Client: What surface of the target does this minibinder cover?

Consultant: A largely helical face of an HTH marR-type domain-containing protein from Alphaproteobacteria, where nonpolar patches lie among arginines. Nothing here is measured in a lab: the structures are predicted, and each effect is judged by how the model scores the interface.

Client: These are the sequences.

Target: MAGEDLSPTQYAALATILRYGEVSQNHLGRLTAMDPSTISIVVRKLLKQGLIKRSNSDTDQRLTIITLTDAGAHYTLERLERSMEVGQRLLSPLSPEEQATLLELLHRIGSED

Starting binder: MLSRRERARRVFEALRPVFEEAAKNLDPDERVGLAFFWADIAAEAGGGPDPVEFLPEAFRVLR

Modelled complex:
Amino acid sequence: MAGEDLSPTQYAALATILRYGEVSQNHLGRLTAMDPSTISIVVRKLLKQGLIKRSNSDTDQRLTIITLTDAGAHYTLERLERSMEVGQRLLSPLSPEEQATLLELLHRIGSED
Amino acid sequence: MLSRRERARRVFEALRPVFEEAAKNLDPDERVGLAFFWADIAAEAGGGPDPVEFLPEAFRVLR
Repeated sequence: MAGEDLSPTQYAALATILRYGEVSQNHLGRLTAMDPSTISIVVRKLLKQGLIKRSNSDTDQRLTIITLTDAGAHYTLERLERSMEVGQRLLSPLSPEEQATLLELLHRIGSED
Repeated sequence: MLSRRERARRVFEALRPVFEEAAKNLDPDERVGLAFFWADIAAEAGGGPDPVEFLPEAFRVLR
């Protein structure tokens, strides 16, 4: 664990790739709100660590895409477990009934105007 | 009638102060998860557009 932790920036990039399967480097930067120089550094580090790989898109051979390696997916899933619980903790002061009511009210905001 | 995207945007913005406050008590990894949660709940409440639209702003705000 110690000395092998992903930085938060690296984790954000990996989690985003995991969510969307494959992305270009520029698209990944936009999704994670990283400027081009920052995402370039992150991608180079992740490539060197063997956590991602580059390939050409099957639909456009000129388009370079980024995907997770098996190691990248493993590392990401280990961190994702804790990260996914943050929403539960945010809602934990509310009873199950109050949580259901909150979600219903949010849905009405999205539906009614 | 608002589109699903427009409805989700309304929810996303309404929740901004809640998520900004919640992030103050979280470590950086948890903030990544919170960004995904914010984008997901906004998309769900708006009727199911892809949460990808909100993710950049969620990361920017909570980072």

The starting binder is our initial reference. What does L55F do? In helix 3, L55 rests against the target's Y20.

Consultant: The modelled interface deteriorates sharply. F55 only grazes target L31, and the binder loses its contact with target Y11 and hydrogen bonds to the backbones of target T32 and H107. The rigid ring probably fits poorly and shifts the binder.

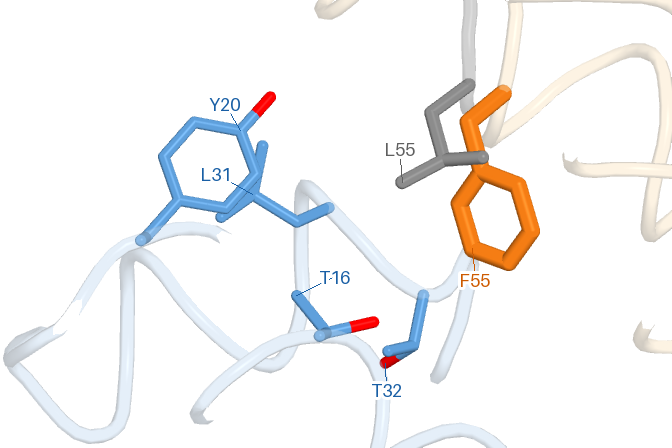
L55F near target T16, Y20, L31 and T32, with the old side chain gray, the new one orange and target residues blue. Throughout, dashed lines are the polar contacts of just the one model drawn; the text counts only contacts that most of the models share.

Client: And V52S, in the same helix? The valine touches target Y20 and L31.

Consultant: That is superior by the score and becomes the reference. S52 keeps Y20, while binder F59 picks up L31, although binder D29 loses target Y11. A smaller residue may let helix 3 settle differently.

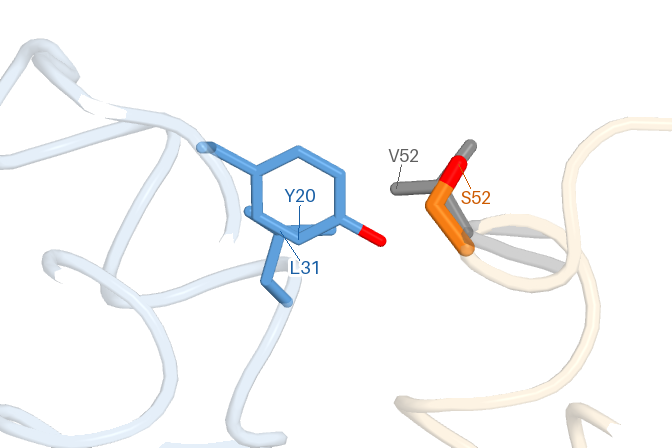
V52S beside target Y20 and L31.

Client: What about G33A in helix 2, where the glycine just brushes target S83?

Consultant: It ranks worse. The alanine presses against S83 and binder D29 regains target Y11, but binder I41 leaves target L106. Even a methyl group may hold the helix away from the target here.

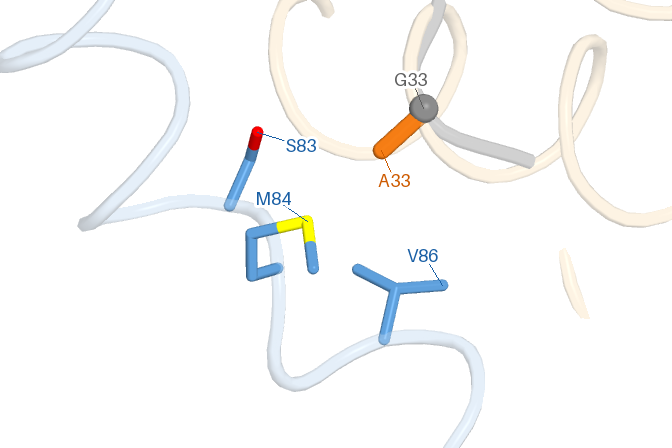
G33A with target S83, M84 and V86.

Client: Further along that helix, A45 lies against target L106. How does A45H fare?

Consultant: The score is about level, so the reference stays. Histidine still meets L106, while binder I41 loses that contact and D29 regains target Y11. There seems to be room for a ring, but no net benefit.

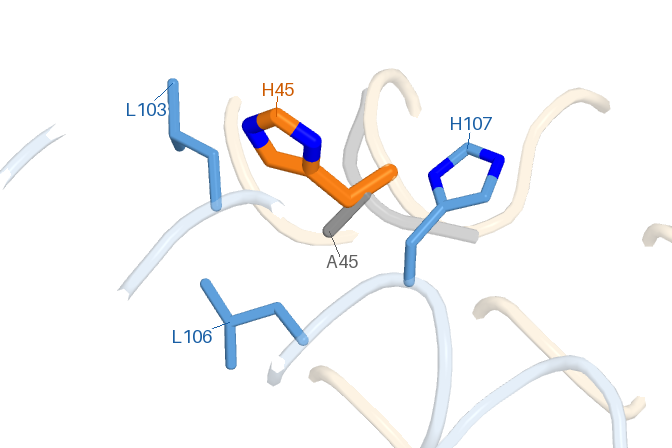
A45H among target L103, L106 and H107.

Client: Take F36N+D40S+I41V, all in helix 2. F36 covers target A15, T16 and R19, D40 forms a salt bridge with R19, and I41 touches L106.

Consultant: Predicted binding is far weaker, and the model cannot place the binder reliably. Removing an aromatic ring, a charge and some nonpolar bulk together plausibly strips too much from this helix, but I cannot divide the blame.

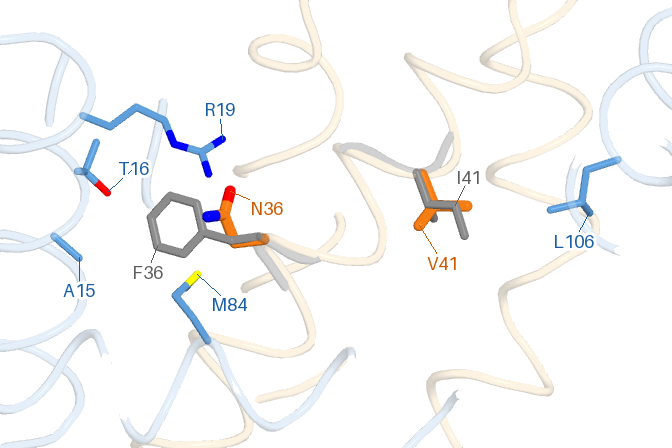
F36N and I41V laid onto the reference's pose, with target A15, T16, R19, M84 and L106.

Client: What happens with L55A? In this reference, the leucine only skims target T16, Y20 and L31.

Consultant: It ranks far worse. Alanine hardly reaches target L31, and binder F59 loses its hold there. Since both a larger and a smaller residue do badly, leucine's shape probably helps position helix 3, despite its light contacts.

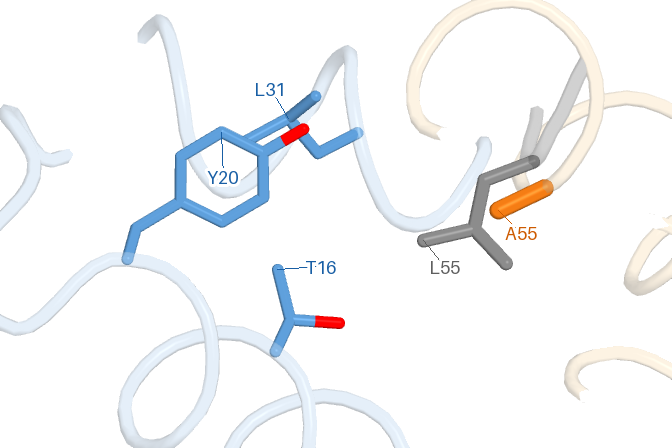
L55A facing target T16, Y20 and L31.

Client: In the N-terminal loop, L2 makes glancing contact with target G110 and E112. What comes of L2P?

Consultant: The modelled interface improves, making this the reference. P2 sits against target S111, binder R7 reaches target H107, and binder R10 hydrogen-bonds to the backbone of target G110. Proline restricts the backbone, which may steady the start of helix 1.

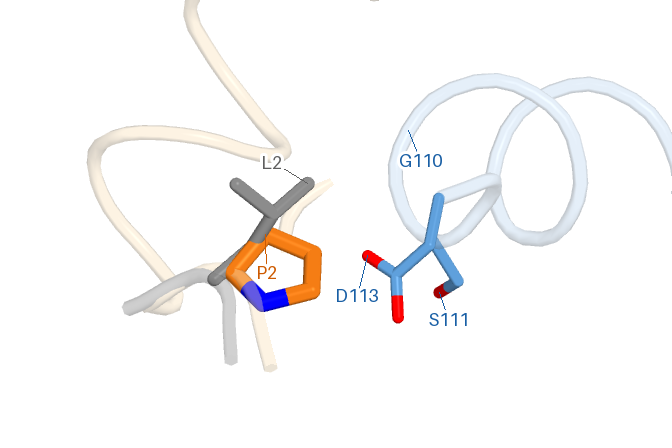
L2P near target G110, S111 and D113.

Client: Consider F19M+L34V+F59Q, one change in each helix. F19 touches target L90, L34 touches V86, and F59 spans A12, L31 and T32.

Consultant: This variant is far inferior by the score. M19 has no lasting target contact, V34 keeps V86, and Q59 trades its packing for a hydrogen bond to the L31 backbone. Losing two aromatic contacts is a likely cause, though no change is isolated.

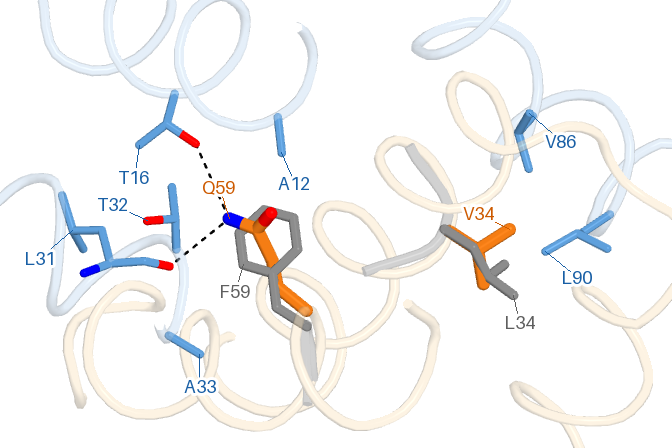
F59Q and L34V, with target A12, L31, T32 and V86 among the residues drawn.

Client: How about V18I+D29E+P49A? V18 in helix 1 and P49 in a loop make no steady target contact, while D29 in helix 2 forms salt bridges with target R79 and R82.

Consultant: Predicted binding is stronger, and all three changes enter the reference. E29 keeps both salt bridges and also packs against target Y11 and R79. I18 and A49 still lack steady contacts, and binder P2 loses target S111. Glutamate's extra methylene is an appealing explanation, but the other changes could contribute through the fold.

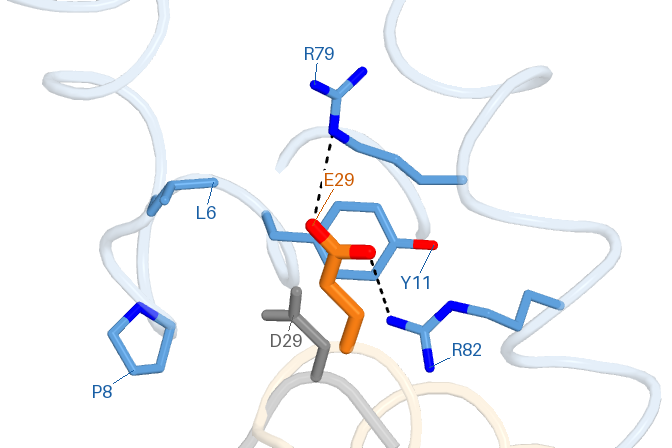
D29E with target L6, P8, Y11, R79 and R82.

Client: What of D27E+G33Q+E44M? The loop residue D27 pairs with target R82. In helix 2, G33 brushes target S83 and M84, and E44 lies on L103.

Consultant: The combination is predicted to be severely damaging. E27 loses the salt bridge, while M44 keeps L103. Q33 hydrogen-bonds to target Y11 and contacts L80 and S83, and binder E30 also meets S83. Crowding at position 33 or the lost charge pair could outweigh these additions.

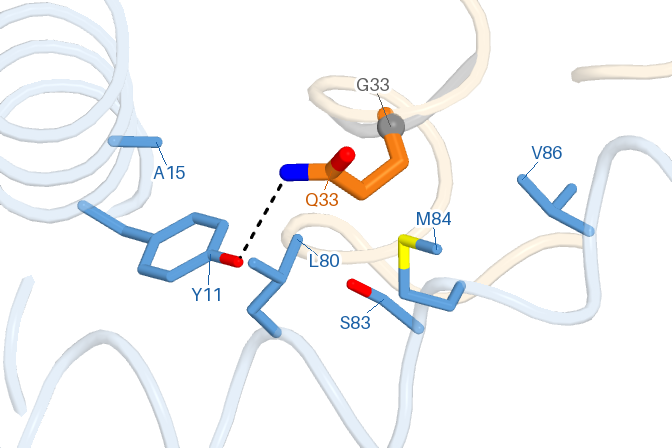
G33Q surrounded by target Y11, A15, L80, S83, M84 and V86.

Client: In helix 1, L15 packs against target L106. What does L15Y do?

Consultant: It is inferior by the score. Tyrosine still touches L106, but binder R10 no longer packs against target G110. The bigger, more polar side chain may nudge helix 1 out of place.

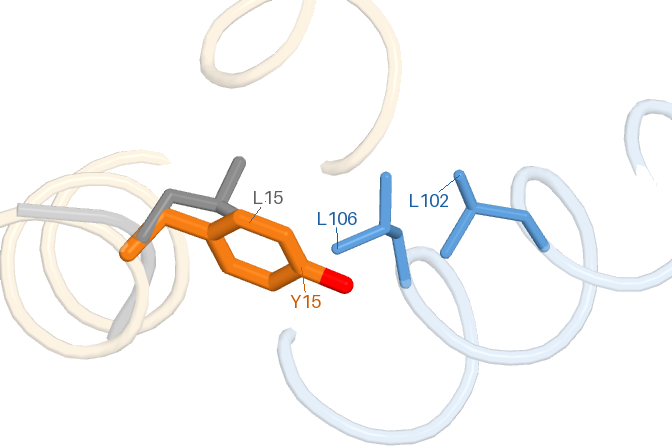
L15Y next to target L102 and L106.

Client: And A39S, at a helix 2 position with no steady target contact?

Consultant: It is predicted to be tolerated, with no real gain, so the reference keeps alanine. Serine makes no steady contact either, which probably explains why the hydroxyl matters little.

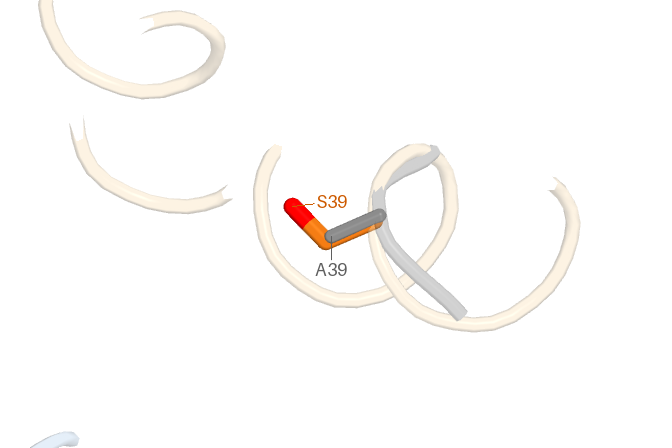
A39S, with no target residue close enough to be drawn.

Client: Take L26R+F36E+E44I. The loop residue L26 touches target V86, F36 now covers target A15, T16, R19 and M84, and E44 touches L103.

Consultant: The modelled interface deteriorates drastically, leaving no trustworthy pose. Two nonpolar contact residues become charged, and burying charge is costly. That is a plausible reason, but the individual effects remain unknown.

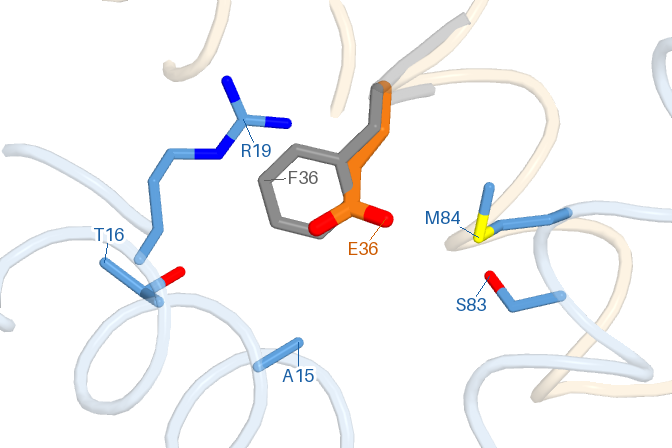
F36E laid against target A15, T16, R19, S83 and M84.

Client: What does G33A do in the present reference, where the glycine lightly touches target S83 and M84?

Consultant: It ranks worse here too. Alanine presses on S83, while binder P2 and R10 gain contacts with target D113, the latter a salt bridge. Every variant with a side chain at position 33 does worse, suggesting that the helix needs to approach closely.

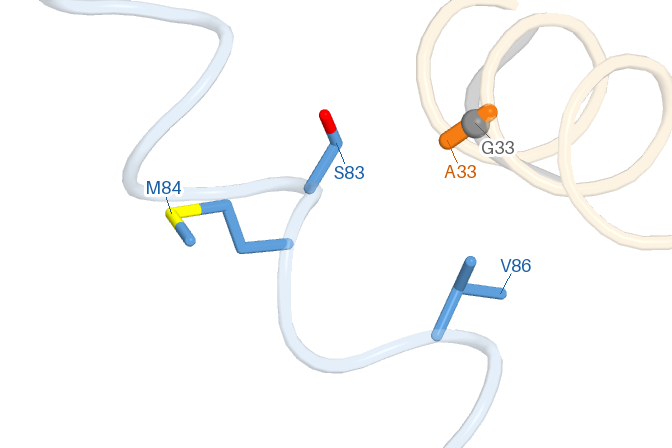
G33A alongside target S83, M84 and V86.

Client: What about F36L alone, replacing the ring that lies over target A15, T16, R19 and M84?

Consultant: Predicted binding is much weaker. Leucine retains only R19. Being nonpolar is apparently not enough, and the broad ring seems necessary to span this patch. That fits both combinations that replace F36, without clearing their other changes.

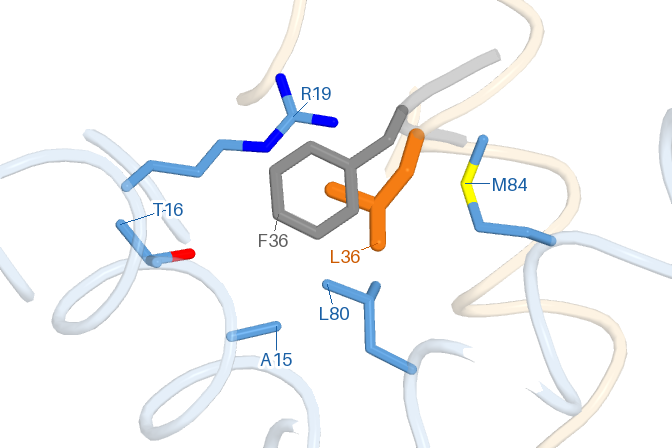
F36L with target A15, T16, R19, L80 and M84.

Client: And G46A, in helix 2? This glycine has no stable contact with the target.

Consultant: The ranking is essentially unchanged, and the reference stands. Alanine also makes no stable contact, so its methyl group presumably has space here.

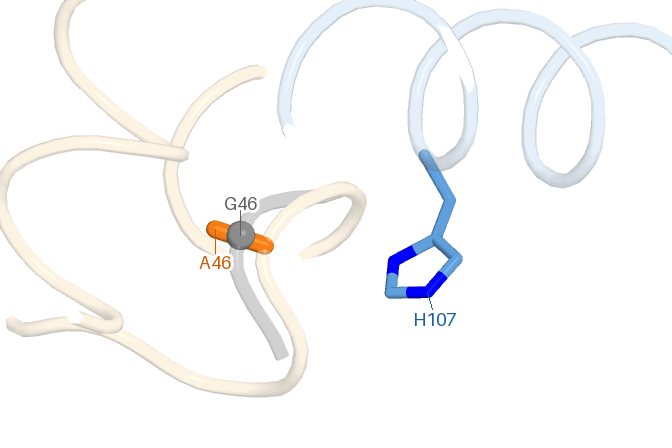
G46A near target H107.

Client: Which design is best overall?

Consultant: The one carrying L2P+V18I+D29E+P49A+V52S. It ranks far better than the start, and its interface is predicted with confidence.

Final binder: MPSRRERARRVFEALRPIFEEAAKNLDPEERVGLAFFWADIAAEAGGGADPSEFLPEAFRVLR

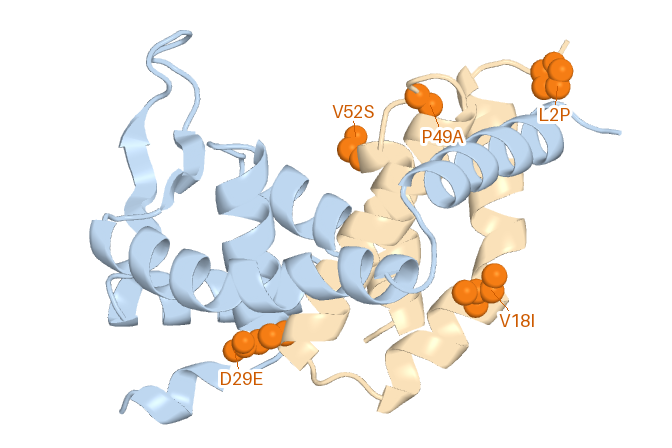
The whole final complex, with the target pale blue, the binder pale orange and side chains that differ from the start as orange spheres.

Client: So what does this target want from a binder?

Consultant: The predictions favor a close-lying helix 2 with an aromatic ring at binder position 36 and glycine at 33. They also favor leucine at 55 and, over tyrosine, at 15, along with serine at 52 and proline at 2.

The best model has further nonpolar contacts whose separate worth is untested: binder F19 and F37 around target L90, L26 and L34 on target V86, and F59 across target A12, L31 and T32. Acidic residues meet the target's arginines, with binder D27, E29 and E30 serving R79, R82 and R89, and D40 serving R19.

Binder positions 39, 45 and 46 accept the changes tried without benefit. The predictions argue against adding a side chain at 33, giving up the ring at 36, resizing 55, or replacing several nonpolar contacts with polar ones at once.